# A nanobody against a DUF3992 protein from Sutcliffiella

The starting design is a 126-residue nanobody that lies across the strands and adjoining loops of its target, a DUF3992 domain-containing protein from Sutcliffiella. All structures and binding effects described here are computed predictions, not measurements.

Target: MSVVTWCFEKEREKVTDSFSGHFSLGCGEENVVLWESNKSVAVCTLSVFLAESCGEGVTVQVVDRKGCVETFTVTTNNTRSRTFKNVKEIRVTCEPGLQSFFCYGRYCCDVHYFI

Starting nanobody: QVQLVESGGGLVQAGGSLRLSCAASGNLDDQYFVGWYRQTPGSQRELVATIKIDRGGNAGNTNYVDSVKGRFTISGDNAKNTVYLQMSSLKPEDTAVYYCNLHLLDFDEFTKSSYWGQGTQVTVSS

Structure prediction before any mutation:
């Protein structure tokens, strides 16, 4: 009678990190890094609130590990939230304009990855 | 509370130079922005130049409107809590009342406060 040994592939543990911050940029200041990953990120849910801007708002750039960039714009007094895969870096650009002379806001991100 | 004291205005011939000062008093241990505005009678205030002062007092990002680029320079003196506007190659269209505006950011409370100086007259004669 042979004994069959069960081989179980160890399931990777899901880790959730949450972080938040504020940003303030001069008008036209571009590609300011808010967060950069040292590791692959499976899923990142990012929320950005903009309290003040110079013109149309801020442009958020999300760079994945393949170098692809997804962008979205946040207008003043609004929050915009989106989910991304394989995030390497999150950047913000303060769009130029004459309504004020700085962009001021805050963000939070929930990051899910496996170890 | 922050108070702003402006100085350095006056009468100058076209092609001349002036340096405006905006001296701030009060607690400035957070990040803030300083802007110079100018205004002629019958018009809205026009932004001229801005400077970012990081937490720690170091000068950062600066911006200028196109009409003053290459002629005006904004700078900060951390030790004196003072922001300067060096104006060179002045033109008659630069004639205006110049105002200093400071925005102090409080990241812990996620608030901002705005302070204005009383203005200083700059007159450029031909």
């Amino acid at each position: 009678m042979s004994v069959v040994t069960w081989c179980f592939e160890k399931e990777r543990e899901k880790v959730t990190d949450s972080f938040s911050g504020h940003f303030s940029l001069g008008c036209g200041e571009e590609n300011v890094v808010l967060w950069e990953s040292n590791k692959s990120v499976a899923v990142c849910t990012l929320s950005v609130f903009l309290a003040e801007s110079c013109g149309e708002g801020v442009t958020v750039q999300v760079v994945d590990r393949k170098g692809c960039v997804e962008t979205f714009t946040v207008t003043t007094n609004n929050t915009r939230s989106r989910t991304f895969k394989n995030v390497k870096e999150i950047r913000v650009t303060c769009e130029p304009g004459l309504q004020s002379f700085f962009c001021y806001g805050r963000y939070c991100c929930d990051v899910h990855y496996f170890i | 509370q922050v108070q702003l004291v402006e100085s350095g205005g006056g009468l100058v011939q076209a092609g001349g130079s002036l340096r405006l000062s905006c001296a701030a008093s009060g607690n400035l241990d957070d990040q803030y922005f300083v802007g110079w505005y100018r205004q002629t009678p019958g018009s809205q205030r026009e932004l001229v130049a801005t400077i970012k002062i990081d937490r720690g007092g170091n000068a950062g990002n600066t911006n200028y409107v196109d009409s003053v680029k290459g002629r005006f320079t904004i700078s900060g003196d951390n030790a004196k809590n003072t922001v300067y506007l060096q104006m060179s190659s002045l033109k008659p269209e630069d004639t205006a009342v110049y105002y200093c505006n400071l925005h102090l950011l409080d990241f812990d409370e996620f608030t901002k406060s705005s302070y204005w100086g009383q203005g200083t007259q700059v007159t450029v004669s031909s």

Residues are numbered sequentially along each chain, without an antibody numbering scheme. The binder's Phe33, Tyr37, Leu47, Thr50 and His103 gather around target Phe101. Its CDR3 loop runs past target Phe102 and Tyr104, while its Lys52 and Lys112 pair with target Glu29 and Glu52, respectively.

## 1. Position 33

What happens when binder phenylalanine 33, in CDR1, changes to tyrosine? Predicted binding is essentially unchanged, and the starting design stays. The ring still rests on target Ser24, Leu25, Phe101 and Phe102, and Tyr33 adds hydrogen bonds to Ser24 and the Leu25 backbone. These may only repay the cost of taking a hydroxyl out of water.

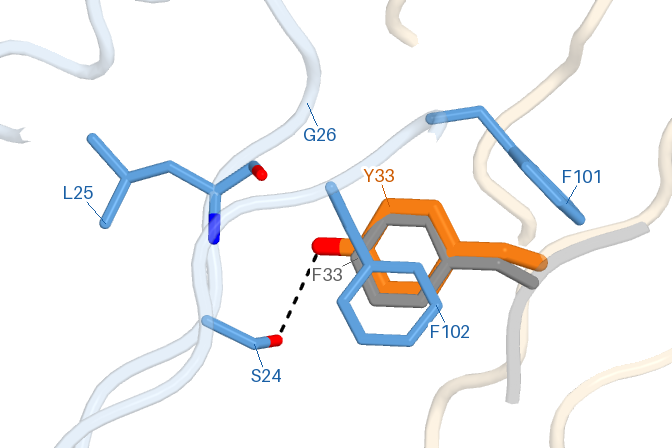
Phenylalanine 33 to tyrosine near target Ser24, Leu25 and Phe101, with the old side chain gray, the new one orange and target residues blue. Each close-up shows one of several predicted models, with close polar atoms joined by dashes; the text follows the consensus of the predictions, so the two can differ.

## 2. Positions 33, 103 and 105

What if phenylalanine 33 to tyrosine comes with histidine 103 to glutamine and leucine 105 to valine, both in CDR3? Predicted affinity increases, and this mutant becomes the best design so far.

Tyr33 now also hydrogen-bonds to the backbone of target Ser24. Gln103 keeps the histidine's contacts with target Phe101 and Phe102, and Val105 keeps the leucine's with Phe102 and Tyr104. The binder's framework reaches target Leu98, though its Gln31 and Asp106 lose hydrogen bonds. Since tyrosine alone was neutral, the CDR3 mutations probably contribute, but their effects cannot be separated.

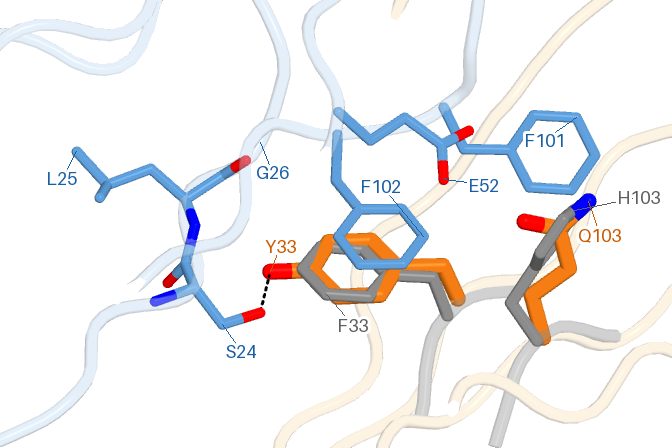
Phenylalanine 33 to tyrosine and histidine 103 to glutamine, near target Ser24, Leu25, Phe101 and Phe102.

## 3. Positions 35, 52 and 107

How do glycine 35 to asparagine, lysine 52 to arginine and phenylalanine 107 to tyrosine fare together? The calculation strongly disfavors them and finds no reliable placement for the binder. Previously, Gly35 grazed target Phe101, Lys52 in CDR2 bonded to Glu29 and the Ser24 backbone, and Phe107 lay on His22, Ser24 and Tyr104. No single mutation can be blamed.

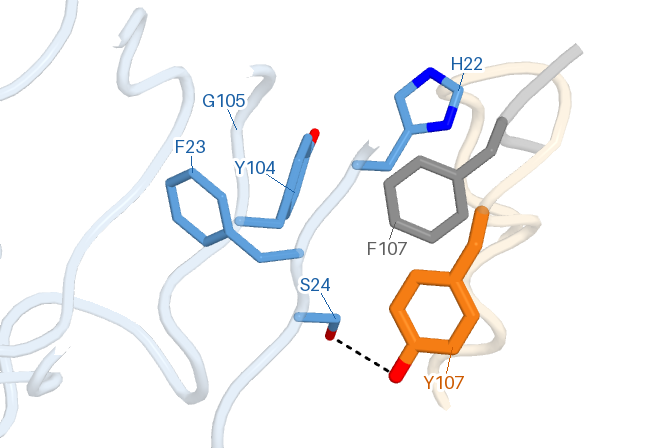
Phenylalanine 107 to tyrosine, with target His22, Ser24 and Tyr104.

## 4. Position 111

What does threonine 111 to glutamate do in CDR3? Predicted affinity stays about level, and the mutation is not kept. Neither residue makes lasting contact with the target, so the new charge presumably faces water.

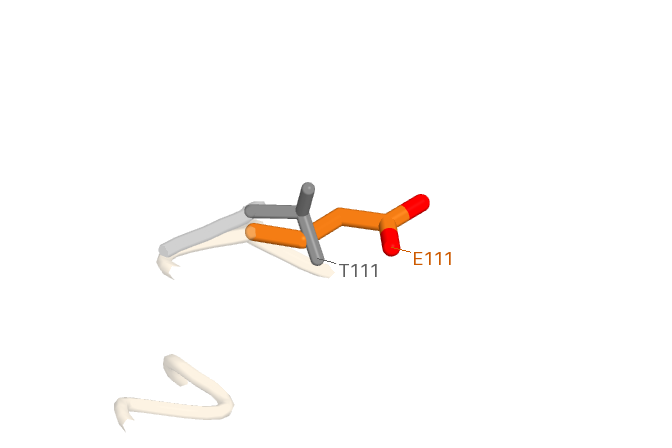
Threonine 111 to glutamate, with no target residue near enough to draw.

## 5. Position 110

And phenylalanine 110 to arginine, next door? This mutant is predicted to bind far worse. The binder's ring covered target Phe49, Ala51, Tyr104, Gly105 and Arg106. Arginine gives up that patch, leans on target His22 and brings its positive charge close to Arg106. Lost packing and repulsion probably both count.

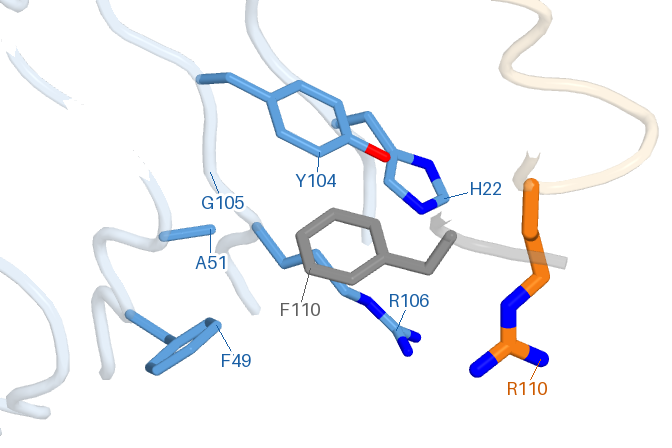
Phenylalanine 110 to arginine among target His22, Phe49, Tyr104 and Arg106.

## 6. Position 35

What follows from glycine 35 to tryptophan in CDR1? Predicted affinity decreases sharply. Where glycine only brushed target Phe101, tryptophan lies against Glu52 in a shifted pose. Binder Asp108 gains a salt bridge to target Arg106, but binder Tyr33 loses its hydrogen bonds to Ser24 and Leu25. The original arrangement seems to lack room for so large a ring.

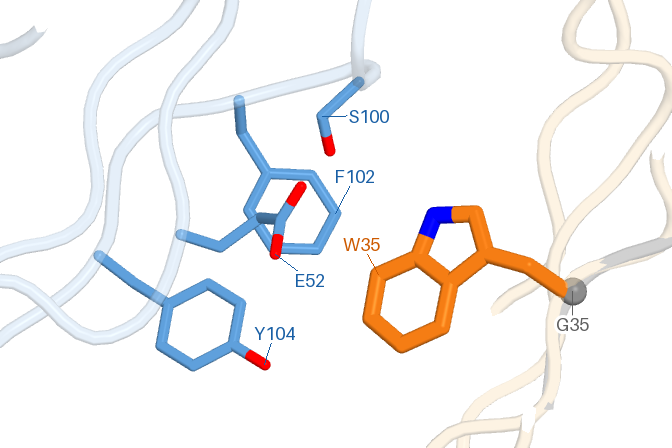
Glycine 35 to tryptophan near target Glu52, Phe102 and Tyr104, with the old binder overlaid on the new pose.

## 7. Positions 50, 52 and 112

What about threonine 50 to leucine, lysine 52 to glutamine and lysine 112 to arginine? The result is a much poorer predicted binder, which docks differently.

In CDR2, Leu50 adds target Gln99 to the threonine's contact with Phe101, while Gln52 trades the lysine's bonds to Glu29 and Ser24 for packing on Phe101. In CDR3, Arg112 keeps the salt bridge to target Glu52 and bonds to the Ala51 backbone, but leaves Phe102 and Tyr104. Either lysine could matter, though neither is tested alone.

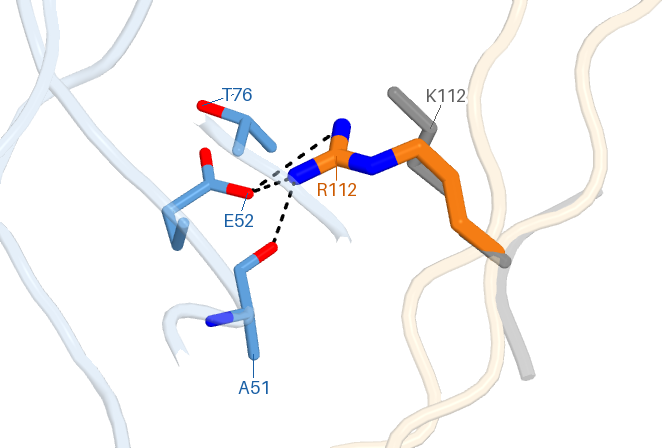
Lysine 112 to arginine beside target Ala51 and Glu52, with the old binder overlaid on the new pose.

## 8. Positions 33, 52 and 101

Where do tyrosine 33 to methionine, lysine 52 to arginine and asparagine 101 to tyrosine lead? Predicted binding is greatly reduced, and the pose becomes uncertain. Methionine lacks the ring and hydroxyl that met target Ser24 and Leu25, and arginine reshapes the partner of target Glu29. Tyrosine adds bulk where the binder's Asn101 touched the target's Phe101. Any of these might be responsible.

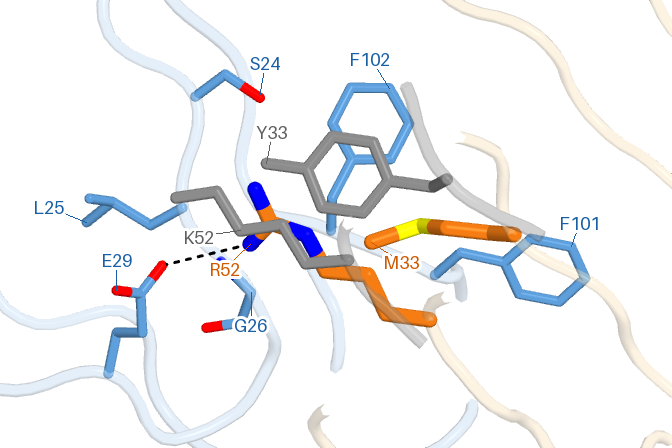
Tyrosine 33 to methionine and lysine 52 to arginine, near target Ser24, Leu25, Glu29 and Phe101.

## 9. Position 110

How does phenylalanine 110 to tyrosine compare? Predicted affinity decreases. Tyr110 keeps target Ala51 and Tyr104 and hydrogen-bonds to Glu52, but leaves Phe49, Gly105 and Arg106. Binder Tyr33 also loses its bonds to the target backbone. Satisfying the new hydroxyl may pull the ring off its seat.

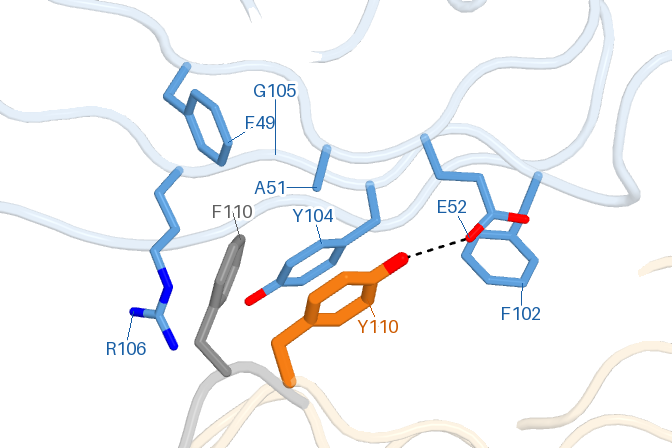
Phenylalanine 110 to tyrosine, with target Phe49, Ala51, Glu52 and Tyr104.

## 10. Positions 35, 107 and 110

What comes of glycine 35 to serine, phenylalanine 107 to tryptophan and phenylalanine 110 to isoleucine? This mutant is heavily disfavored by the calculation. Both binder rings flanking target Tyr104 change, and a side chain appears near target Phe101. With no trustworthy pose, the contacts cannot show which matters.

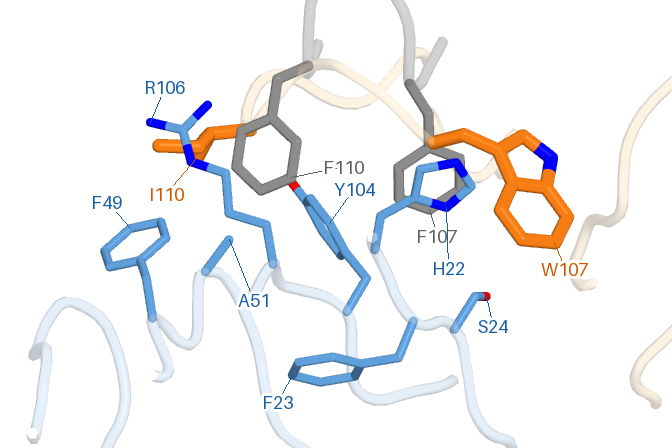
Phenylalanine 110 to isoleucine and phenylalanine 107 to tryptophan near target His22, Phe49 and Tyr104, with the mutant overlaid on the earlier design's pose.

## 11. Positions 33, 34 and 107

What if tyrosine 33 to phenylalanine joins valine 34 to threonine and phenylalanine 107 to tyrosine? The mutant is predicted to bind worse. Phe33 still packs in place but loses the hydrogen bonds to target Ser24 and Leu25. Thr34, like valine, hardly reaches target Phe101. Tyr107 keeps target His22 and hydrogen-bonds to Ser24, but no longer lies on Tyr104. That lost packing is one possible cause among several.

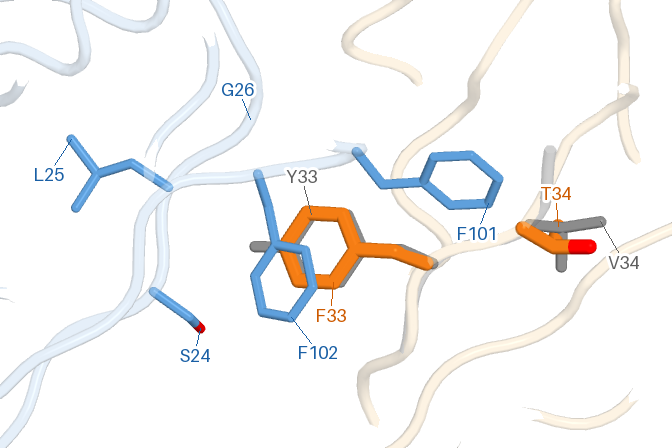
Tyrosine 33 to phenylalanine and valine 34 to threonine, near target Ser24, Leu25 and Phe101.

## 12. Position 110

What does phenylalanine 110 to isoleucine do by itself? Predicted affinity falls steeply. Ile110 reaches target Tyr104 and Arg106 but misses Phe49, Ala51 and Gly105. Hydrophobicity is apparently not enough: considering arginine and tyrosine too, this patch seems to suit a flat ring without a polar tip.

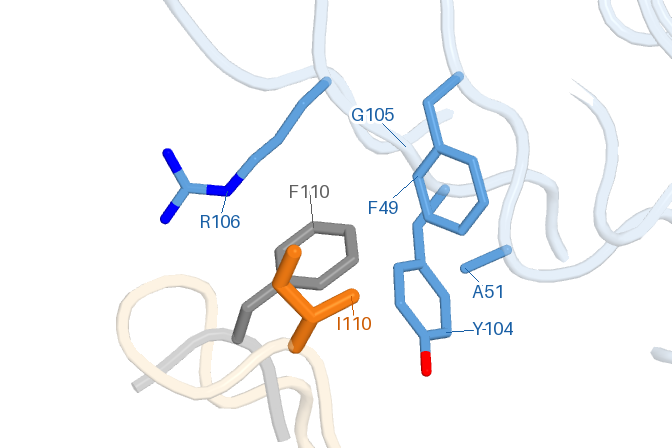
Phenylalanine 110 to isoleucine, with target Phe49, Ala51, Tyr104 and Arg106.

## 13. Positions 35, 101 and 107

How about glycine 35 to serine, asparagine 101 to arginine and phenylalanine 107 to tyrosine? Predicted binding is much reduced, with no dependable model of the complex. The first two mutations enlarge binder residues beside target Phe101, and the third adds a hydroxyl near target Ser24. Crowding is plausible but unproven.

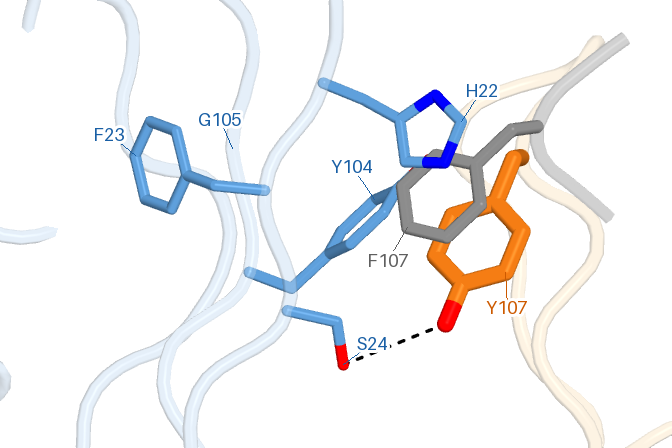
Phenylalanine 107 to tyrosine beside target His22, Ser24 and Tyr104.

## 14. Position 107

What does phenylalanine 107 to tryptophan do by itself? Predicted binding is improved, making this the best design so far. Trp107 retains target His22, Ser24 and Tyr104 and extends to Phe23. The broader ring probably covers this strand more fully, outweighing the loss of binder Tyr33's bond to the Ser24 backbone and Gln103's contact with target Phe102. In mutant 10, its companions evidently masked this benefit.

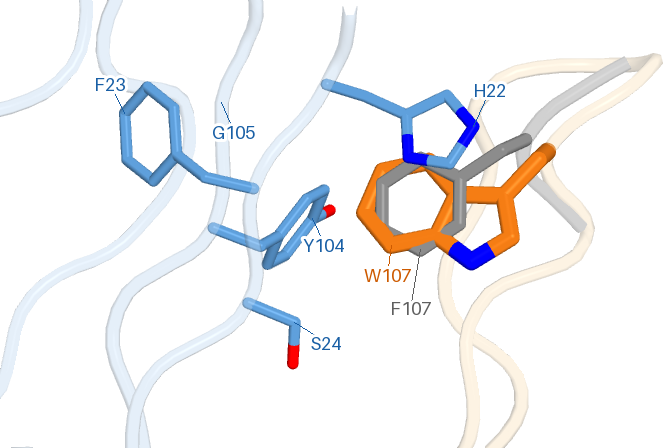
Phenylalanine 107 to tryptophan, with target His22, Phe23, Ser24 and Tyr104.

## 15. Position 33

What is the effect of tyrosine 33 to threonine? The calculation strongly disfavors it, and no convincing pose emerges. Tyrosine hydrogen-bonded to target Ser24 and Leu25 while packing on Leu25, Phe101 and Phe102. Threonine has a hydroxyl too, but is probably too short to span them. Because phenylalanine did about as well as tyrosine earlier, the ring seems to be what matters.

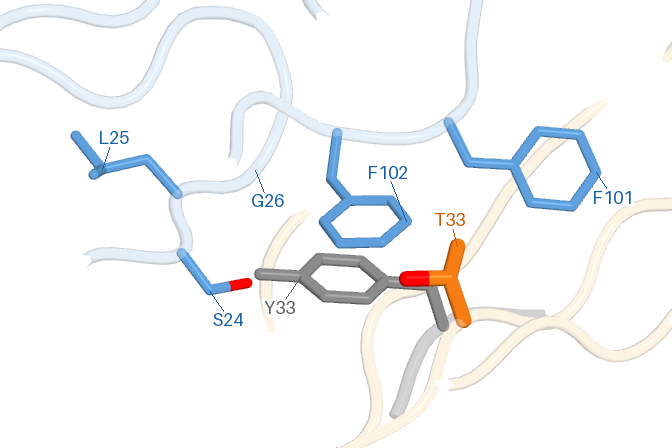
Tyrosine 33 to threonine near target Ser24, Leu25, Phe101 and Phe102.

## 16. Position 31

What does glutamine 31 to isoleucine do in CDR1? Predicted binding is much the same, so glutamine stays. Both side chains only skim target Ser24, and new packing of binder Tyr33 on that serine makes no evident difference.

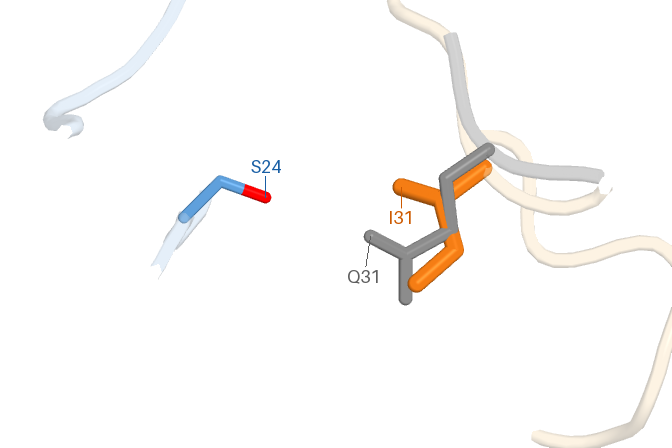
Glutamine 31 to isoleucine beside target Ser24.

## What the target asks of a binder

The best design overall is mutant 14, carrying Tyr33, Gln103, Val105 and Trp107. It is a far better predicted binder than the starting design, with a confidently modelled interface.

Final nanobody: QVQLVESGGGLVQAGGSLRLSCAASGNLDDQYYVGWYRQTPGSQRELVATIKIDRGGNAGNTNYVDSVKGRFTISGDNAKNTVYLQMSSLKPEDTAVYYCNLQLVDWDEFTKSSYWGQGTQVTVSS

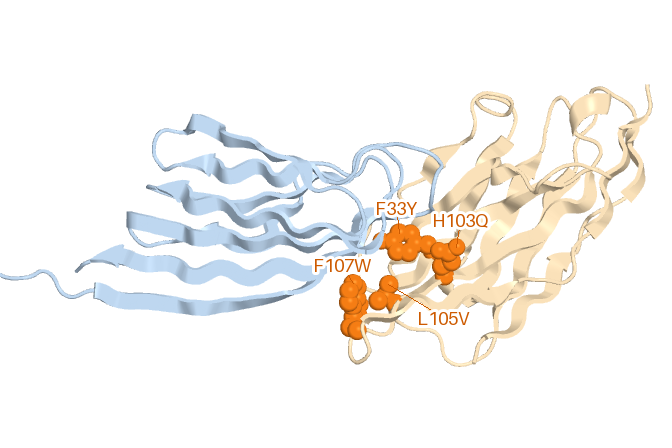
The final complex, with the target pale blue, the binder pale orange and side chains that differ from the start as orange spheres.

The predictions favor aromatic rings at three binder positions. Tyrosine or phenylalanine at 33 spans target Leu25, Phe101 and Phe102. Tryptophan at 107 covers target His22 through Ser24 and Tyr104, and phenylalanine at 110 fits the patch around target Phe49, Ala51 and Tyr104.

The favored design also has Gln103 against target Phe101, Val105 against Phe102 and Tyr104, and lysines at 52 and 112 paired with target Glu29 and Glu52, although none was tested singly. Binder positions 31 and 111 tolerate the mutations tried, without gain.

The predictions argue against shrinking position 33 to threonine, putting charge, a hydroxyl or a branched chain at 110, and adding bulk at 35, where every mutant that replaced glycine fared far worse. A new hydrogen bond does not appear to be worth giving up good ring packing.